# Side-chain replacements in a minibinder against Right origin-binding protein

The target, Right origin-binding protein from Gammaproteobacteria: MPTSNGDCRRSTGGLSPGVLRNTLEYIDAHLSTPLTLADLAAQANLSEYHFARMFRQSAGLAPHQYVMQRRMDKAQQQVRYTTLPLTEIALNCGFSSASHFSNRFKAATGSTPSQLRTALAG

The starting design, an 84-residue minibinder: MRLLKVKVRKRKDSSLPPDPDAYEMVLLKAAFRLEREGNSGIDSFDVEEVGDGIRVIVTVFEDSLERFREILKEHGLEVEEILQ

Predicted structure:
């Protein structure tokens, strides 16, 4: 519980550093799950409305955009540095559909996971 | 799969307040919901006060557009125009 009260304004500029760090760690630990705005807000002990506003002020991105960015970062690492099947990478990164994974990956990186893996194959 | 850029506006029969944060909340919930339903979803969105109004631009995957329209309608918003 924060110690804030009527004599101290905790956040005119977003989430406190500790809450932000815990939130970012929570997101990274749950990328493979169907995360919701409610889940993220609950772990921060905030309403969905306040969480979304404060998160954007702190992180510079809306919560969904941040989650997707982290999923794509994880996906790129696994495509580049492992031999895992692409369907398994999609599941590890929270995608229920290989086609959605490929669409998102291409939007983020310019090529599909298969194209990147083929380009890296030696 | 193509990304479409769309303008979004408040429906005239909507009780949604003319507040950027309220618009953003709807878009954020729509983004998570589209993903949970197995759609490619929303790539990004931008909600900005412009003069005395609110400009809402959303980049959405083509396969998600019709479902996105439905979700917006449930929450007092609608697609005004497809830009590209």
């Amino acid at each position: 519980m924060p110690t804030s009260n009527g004599d101290c304004r905790r956040s005119t500029g977003g989430l406190s550093p500790g809450v932000l760090r815990n939130t970012l760690e929570y997101i990274d630990a749950h990328l493979s799950t169907p995360l919701t705005l409610a889940d993220l807000a609950a772990q921060a002990n905030l309403s969905e409305y306040h969480f979304a506003r404060m998160f954007r002020q702190s992180a510079g991105l809306a919560p969904h955009q941040y989650v997707m960015q982290r999923r794509m970062d994880k996906a790129q690492q696994q495509v580049r540095y492992t031999t895992l099947p692409l369907t398994e990478i999609a599941l590890n990164c929270g995608f229920s559909s290989a086609s959605h994974f490929s669409n998102r990956f291409k939007a983020a990186t310019g090529s599909t996971p298969s194209q990147l893996r083929t380009a890296l194959a030696g | 799969m193509r990304l479409l850029k769309v303008k979004v506006r408040k429906r005239k029969d909507s009780s949604l307040p003319p507040d950027p944060d309220a618009y953003e909340m709807v878009l954020l919930k729509a983004a998570f919901r589209l993903e949970r339903e197995g759609n490619s979803g929303i790539d990004s969105f931008d909600v900005e006060e412009v003069g005395d109004g609110i400009r809402v631009i959303v980049t959405v995957f083509e396969d998600s557009l019709e479902r996105f329209r439905e979700i917006l309608k449930e929450h007092g918003l609608e697609v005004e125009e497809i830009l590209q």

The binder's first helix lay across a target surface with a nonpolar patch around Leu37 and Pro63, bordered by the polar side chains of Glu48, Tyr49, Arg56, His64 and Arg71. The loop after that helix and the binder's third strand met a target helix bearing His100, Asn103, Arg104 and Ala107.

All structures here, and all gains, losses and ties, were computed rather than measured. Each variant was made from the running best, initially the starting design, and compared with it. Replacements were always in the binder.

## 1. Positions 32, 40 and 44

The first variant changed phenylalanine 32 to tyrosine, serine 40 to glycine and serine 44 to glutamine. Phe32 had rested on the target's Leu35, Thr36, Leu37, Pro63 and His64, Ser40 had hydrogen-bonded to its Asn103 and Arg104, and Ser44 had grazed its Gln65.

The combination was predicted to be strongly deleterious. Gln44 gained a hydrogen bond to the target's Gln65, but Tyr32 lost Pro63 and His64, and Gly40 kept neither of the serine's bonds. The ring's added hydroxyl may have suited the nonpolar patch poorly.

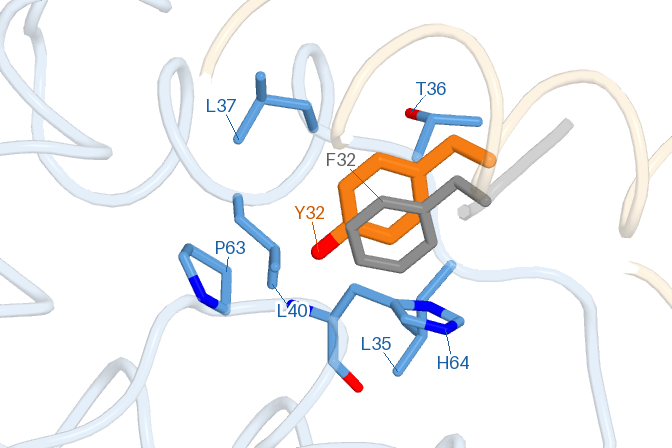
Phenylalanine 32 to tyrosine near the target's Leu37, Pro63 and His64, with the old side chain gray, the new one orange and target residues blue. In every panel, a dashed line is a polar contact in that particular model; a bond that most other predictions lack is treated as absent in the text.

## 2. Positions 28 and 32

Next came leucine 28 to valine and phenylalanine 32 to isoleucine. Both original residues had contacted the target's Leu37, Pro63 and His64.

This variant underperformed badly in silico and had no reliable placement on the target. Both replacements were smaller and beta-branched, so they may have covered the patch poorly or weakened the helix.

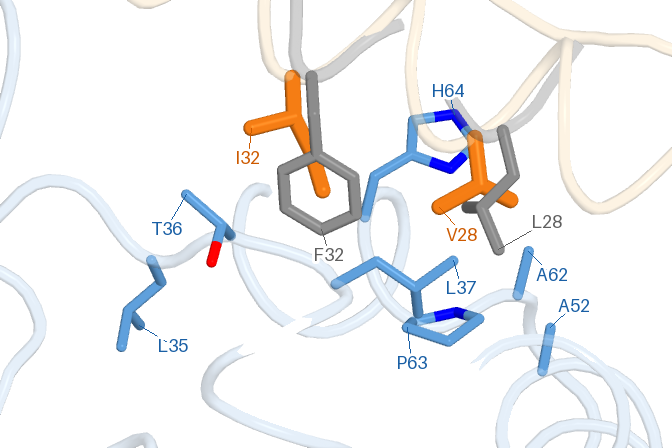
Leucine 28 to valine and phenylalanine 32 to isoleucine, with the target's Leu37, Pro63 and His64.

## 3. Positions 36 and 40

This variant paired arginine 36 to histidine with serine 40 to arginine. Arg36 had leaned on the target's Thr36, while Ser40 had bonded to its Asn103 and, through the backbone, Arg104.

It was expected to be a much weaker binder, and no convincing complex emerged. A long, positive side chain near the target's Arg104 was one plausible cause.

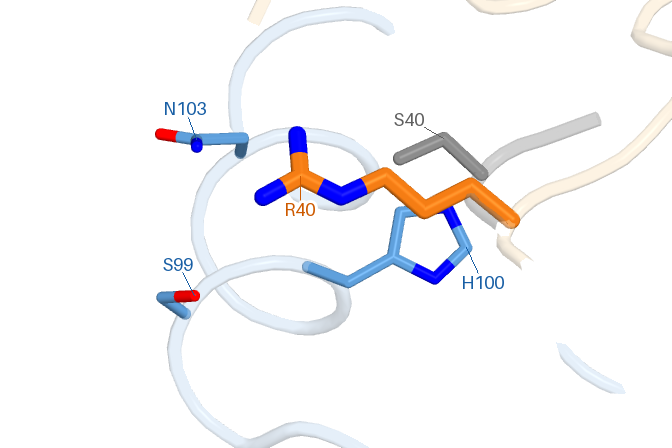
Serine 40 to arginine beside the target's Ser99, His100 and Asn103.

## 4. Positions 3 and 42

The replacements were leucine 3 to phenylalanine and isoleucine 42 to proline. Leu3 had only brushed the target's Ala107, and the Ile42 backbone had hydrogen-bonded to its Arg104.

The pair was expected to hurt. Phe3 found no lasting contact, and the Pro42 backbone bonded to the target's His64 instead. The binder's Glu35 lost its bonds to the target's His64 and Arg71, and Ser40 its bond to Asn103. Proline's rigid ring may have reshaped the loop.

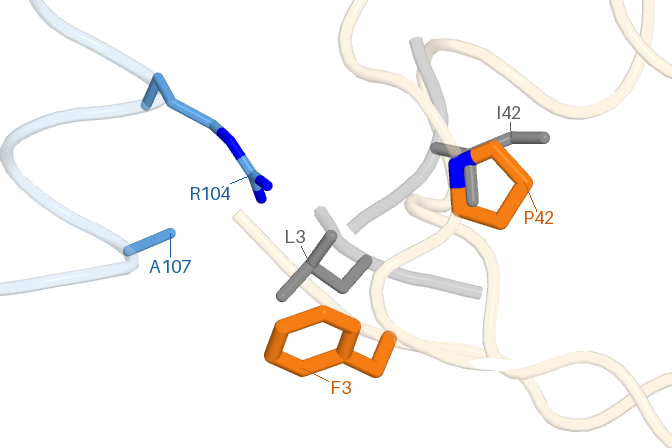
Leucine 3 to phenylalanine and isoleucine 42 to proline, with the target's Arg104 and Ala107.

## 5. Positions 1, 24 and 43

Here the changes were methionine 1 to arginine, glutamate 24 to aspartate and aspartate 43 to glutamate. Met1 had touched the target's Asn103, Glu24 had formed a salt bridge with its Arg56, and Asp43 had skimmed its Gln65, Arg104 and Ala107.

In silico, the variant underperformed by a wide margin. Asp24 kept the salt bridge, but Arg1 and Glu43 made only glancing contacts. The binder's Glu35 lost its bond to the target's His64, and Phe61 left Asn103, suggesting a small shift in seating.

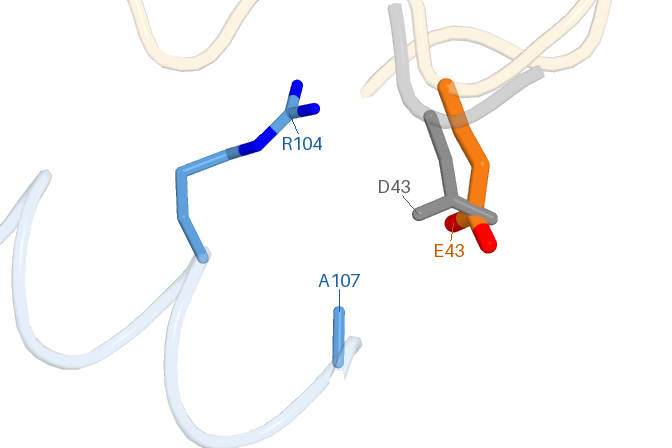
Aspartate 43 to glutamate near the target's Arg104 and Ala107.

## 6. Positions 25, 29 and 43

This variant combined methionine 25 to glutamate, lysine 29 to glutamine and aspartate 43 to phenylalanine. Met25 had lain against the target's Leu37, Glu48 and Tyr49, Lys29 had formed a salt bridge with Glu48, and Asp43 had made little contact.

It was predicted to be strongly beneficial and became the running best, with all three replacements carried forward. Phe43 settled on the target's Ala107, Gln29 hydrogen-bonded to Glu48, and the binder's Asp19 took over from Asp21 in bonding to Tyr49. Glu25 stayed against the target's Glu48 and Tyr49 despite the like charge. New nonpolar burial at Ala107 may have outweighed that repulsion, though no replacement was tested alone.

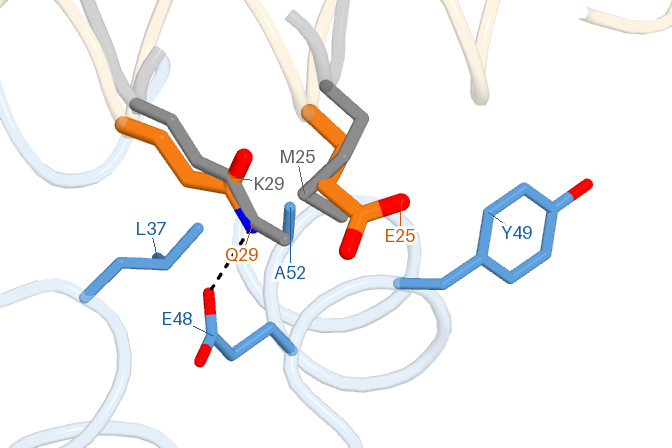
Methionine 25 to glutamate and lysine 29 to glutamine, with the target's Leu37, Glu48 and Tyr49.

## 7. Positions 35 and 39

Glutamate 35 to methionine came with asparagine 39 to leucine. Glu35 had hydrogen-bonded to the target's His64, paired with its Arg71 and touched Met68 and His100. The Asn39 backbone had bonded to the same His100.

These changes were expected to hurt severely, and the binder's position became uncertain. Methionine could offer packing, but presumably could not replace the carboxylate's polar interactions.

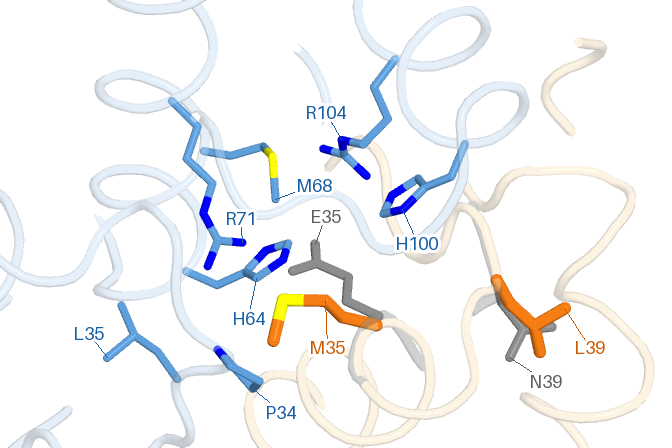
Glutamate 35 to methionine and asparagine 39 to leucine, overlaid on the earlier design's pose near the target's His64, Arg71 and His100.

## 8. Positions 40 and 61

The next pair was serine 40 to glycine and phenylalanine 61 to valine. Ser40 had bonded to the target's His100, Asn103 and Arg104, and Phe61 had covered its Asn103, Arg104 and Ala107.

A much weaker binder was expected, with no dependable docking. Removing both a hydroxyl and a ring probably stripped support from the same target helix.

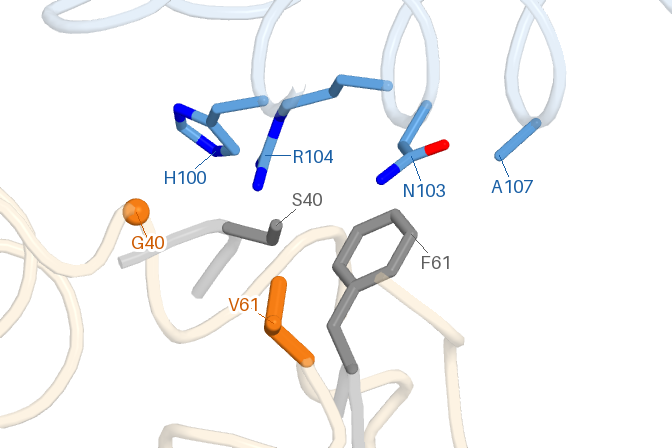
Serine 40 to glycine and phenylalanine 61 to valine, facing the target's His100, Asn103, Arg104 and Ala107.

## 9. Positions 3, 21 and 24

This variant carried leucine 3 to isoleucine, aspartate 21 to leucine and glutamate 24 to tyrosine. Leu3 had grazed the target's Ala107, Asp21 had rested on its Tyr49 and Arg53, and Glu24 had paired with its Arg56.

The set was predicted to be highly deleterious and gave no trustworthy pose. Tyrosine could not form the salt bridge, and the added bulk at 21 and 24 may have crowded the interface.

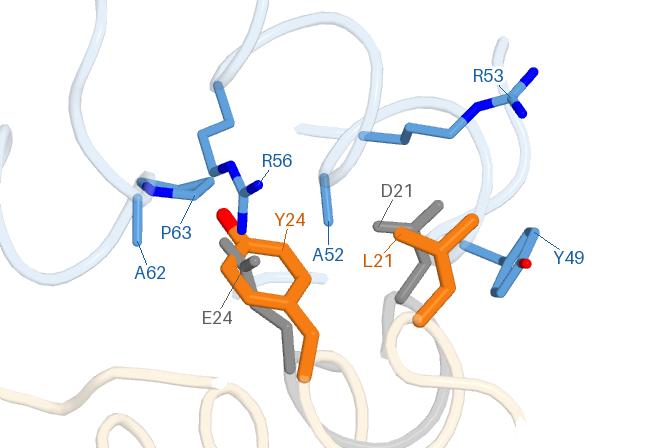
Aspartate 21 to leucine and glutamate 24 to tyrosine, with the target's Tyr49, Arg53 and Arg56.

## 10. Positions 2, 24 and 40

The replacements were arginine 2 to lysine, glutamate 24 to tyrosine and serine 40 to asparagine. Arg2 had lacked a stable partner, whereas Glu24 had engaged the target's Arg56, and Ser40 its His100, Asn103 and Arg104.

The variant fell far short in silico, without a well-defined complex. Charge pairing at 24 was again removed, and asparagine, although polar, may have been too large for the serine's place.

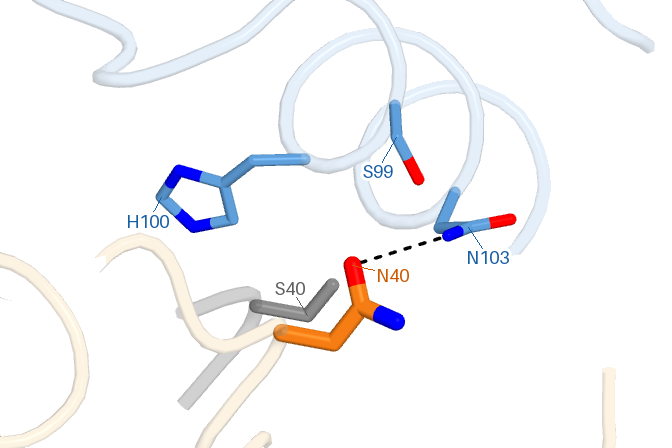
Serine 40 to asparagine beside the target's Ser99, His100 and Asn103.

## 11. Positions 3 and 45

Leucine 3 to serine accompanied phenylalanine 45 to methionine. Both original residues had been marginal to the interface, Leu3 near the target's Ala107 and Phe45 near its Ala62.

The pair was predicted to be very deleterious, leaving the binding mode unresolved. The contacts did not explain this, though both strand residues may have supported the binder's own fold.

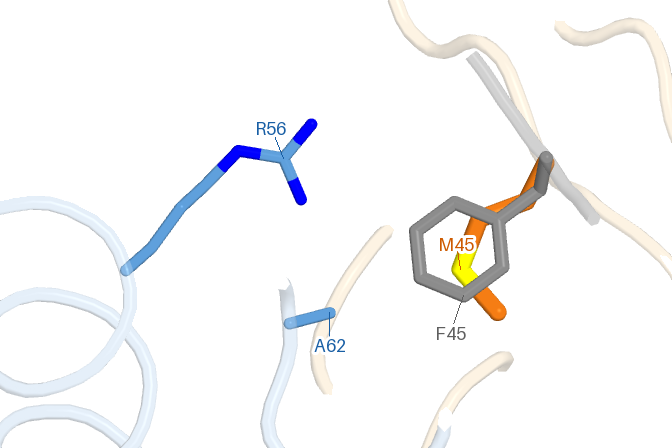
Phenylalanine 45 to methionine near the target's Arg56 and Ala62.

## 12. Positions 28, 31 and 43

This variant changed leucine 28 to methionine, alanine 31 to lysine and phenylalanine 43 to tryptophan. Leu28 had met the target's Leu37, Pro63 and His64, Ala31 had sat against that histidine, and Phe43 against the target's Ala107.

It was expected to be a far weaker binder and could not be placed with confidence. Each replacement was longer or bulkier, so crowding seemed likely, perhaps especially where lysine replaced the closely packed alanine.

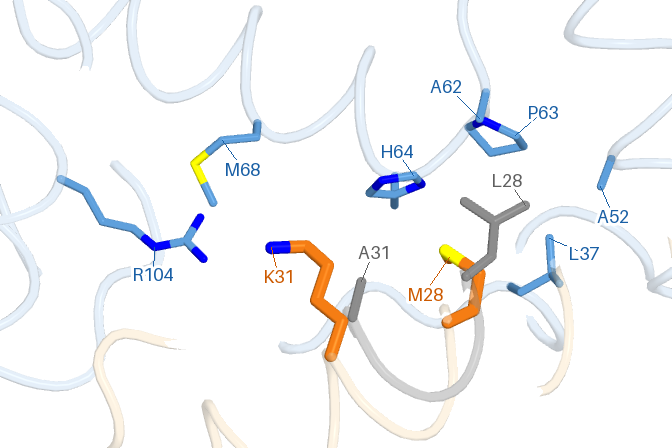
Leucine 28 to methionine and alanine 31 to lysine, with the target's Leu37, Pro63 and His64.

## 13. Positions 21 and 28

Here aspartate 21 to alanine joined leucine 28 to serine. Asp21 had lain on the target's Tyr49 and Arg53, and Leu28 on its Leu37, Pro63 and His64.

The variant outperformed the running best in silico and replaced it, so both changes were kept. Ala21 retained the aspartate's partners, while Ser28 touched only the target's Leu37. The binder's Glu24 now packed against the target's Arg56, and Phe45 gained a backbone hydrogen bond to that arginine and contact with Ala62. Smaller side chains may have let the binder settle closer, although their separate contributions remained unknown.

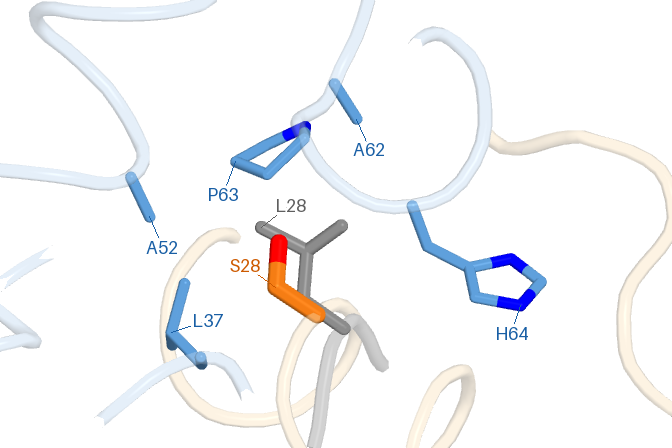
Leucine 28 to serine among the target's Leu37, Ala52, Ala62, Pro63 and His64.

## 14. Positions 22 and 46

The changes were alanine 22 to valine and aspartate 46 to leucine. Ala22 had just reached the target's Tyr49, and Asp46 had formed a salt bridge with its Arg56.

The pair was predicted to be roughly neutral and was not kept. Val22 packed against the tyrosine, while Leu46 had no consistent partner. The gain and loss may have cancelled, or both may have mattered little.

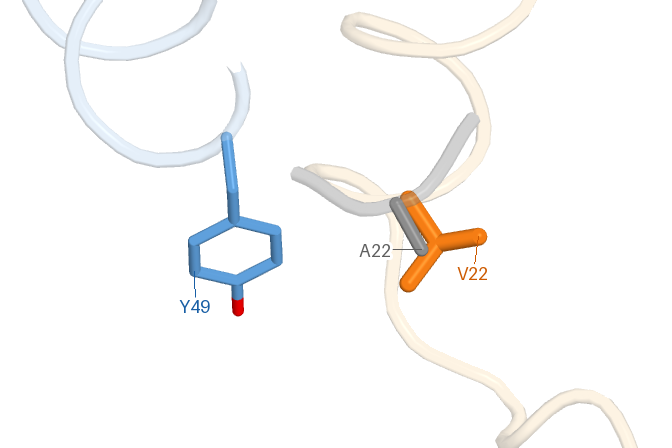
Alanine 22 to valine beside the target's Tyr49.

## 15. Positions 25 and 29

Glutamate 25 to methionine was paired with glutamine 29 to glutamate. Glu25 had touched the target's Glu48 and Tyr49, and Gln29 had rested on its Leu37 and hydrogen-bonded to Glu48.

This variant underperformed in silico. Met25 regained the target's Leu37, but Glu29 faced Glu48 with a like charge and no hydrogen bond. Despite some new packing, the binder's Ser40 and Phe45 also lost bonds to the target's Asn103 and Arg56. Since the running best tolerated an acid near Glu48, the lost hydrogen bonds may have mattered more than repulsion alone.

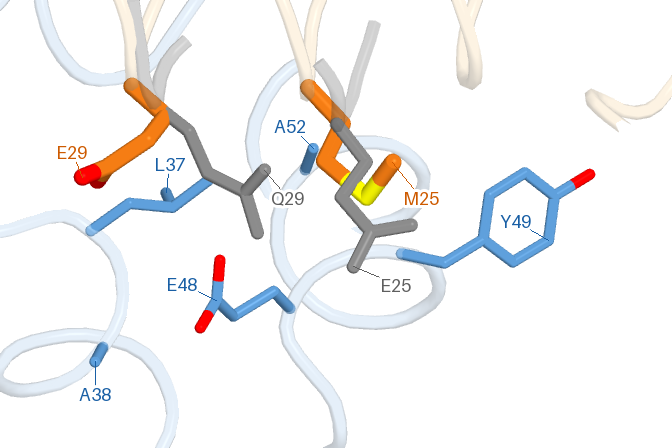
Glutamate 25 to methionine and glutamine 29 to glutamate, with the target's Leu37, Glu48 and Tyr49.

## 16. Positions 35 and 63

This variant combined glutamate 35 to lysine with aspartate 63 to serine. Glu35 had engaged the target's His64, Met68 and Arg71, while the binder's Asp63 had only brushed the target's His100.

The replacements were expected to hurt greatly, and no credible pose remained. Reversing the charge at 35 probably turned attraction to the target's Arg71 into repulsion.

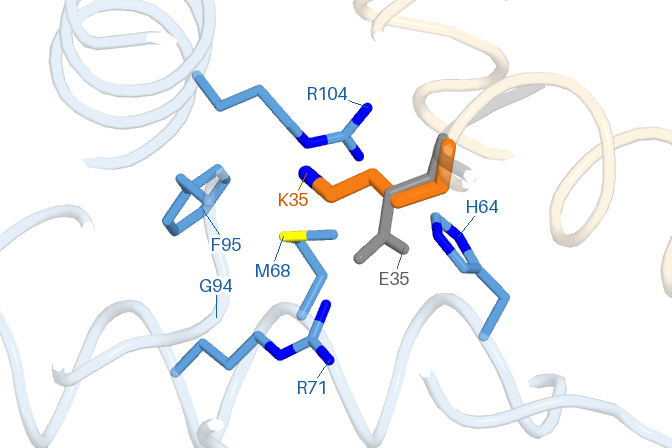
Glutamate 35 to lysine, overlaid on the earlier design's pose near the target's His64, Met68 and Arg71.

## 17. Positions 35, 39 and 47

The replacements were glutamate 35 to tyrosine, asparagine 39 to leucine and valine 47 to threonine. Glu35 had bonded to the target's His64 and Arg71, while Asn39 and Val47 had lightly touched its His100 and Arg53, respectively.

The variant was expected to be a much weaker binder, again with uncertain placement. Like methionine and lysine, tyrosine lacked the negative charge that apparently suited position 35.

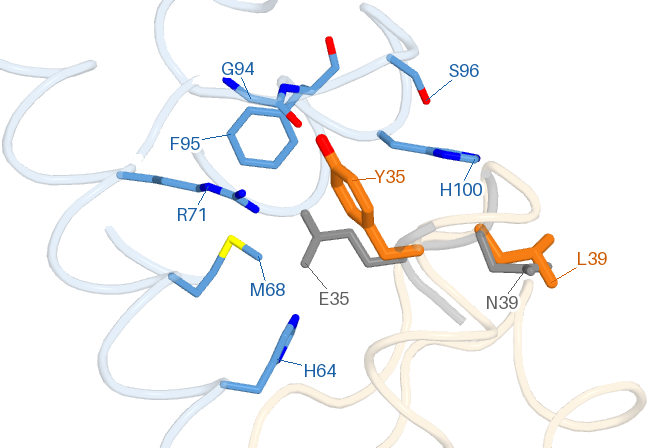
Glutamate 35 to tyrosine and asparagine 39 to leucine, overlaid on the earlier design's pose near the target's His64, Arg71 and His100.

## The best design and what the target favored

The best design overall was variant 13: MRLLKVKVRKRKDSSLPPDPAAYEEVLSQAAFRLEREGNSGIFSFDVEEVGDGIRVIVTVFEDSLERFREILKEHGLEVEEILQ

It differed from the start by Ala21, Glu25, Ser28, Gln29 and Phe43. Its interface was modelled with confidence, and it was expected to be a much stronger binder than the starting design.

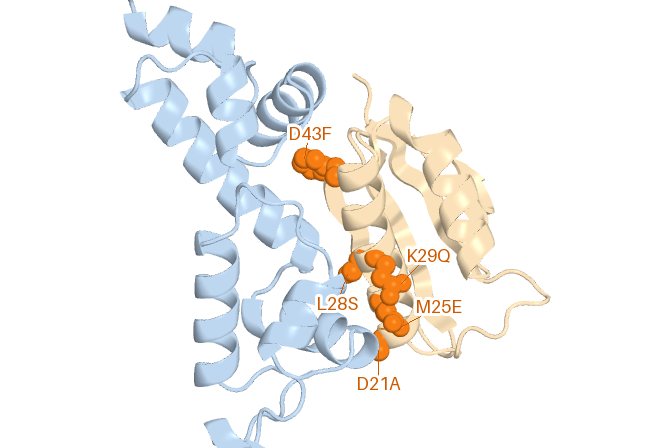
The final complex, with the target pale blue, the binder pale orange and side chains that differ from the start as orange spheres.

Because replacements always came in groups, the preferences at single positions were inferences. The predictions favored phenylalanine at binder position 32, over the target's Leu37, Pro63 and His64, and at 43 and 61, around its Ala107. They favored acids facing the target's arginines, with the binder's Glu35 at Arg71 and Glu24 at Arg53 and Arg56, although the salt bridge from Asp46 appeared dispensable. Small side chains suited binder positions 21, 28 and 31. Serine suited 40, bonding to the target's Asn103 and Arg104, and neutral glutamine suited 29, opposite its Glu48.

The predictions argued against removing the negative charge at binder position 24 or 35, replacing Ser40 or Phe32, adding bulk at 31, putting proline at 42 or an acid at 29, and disturbing strand residues such as Leu3 and Phe45.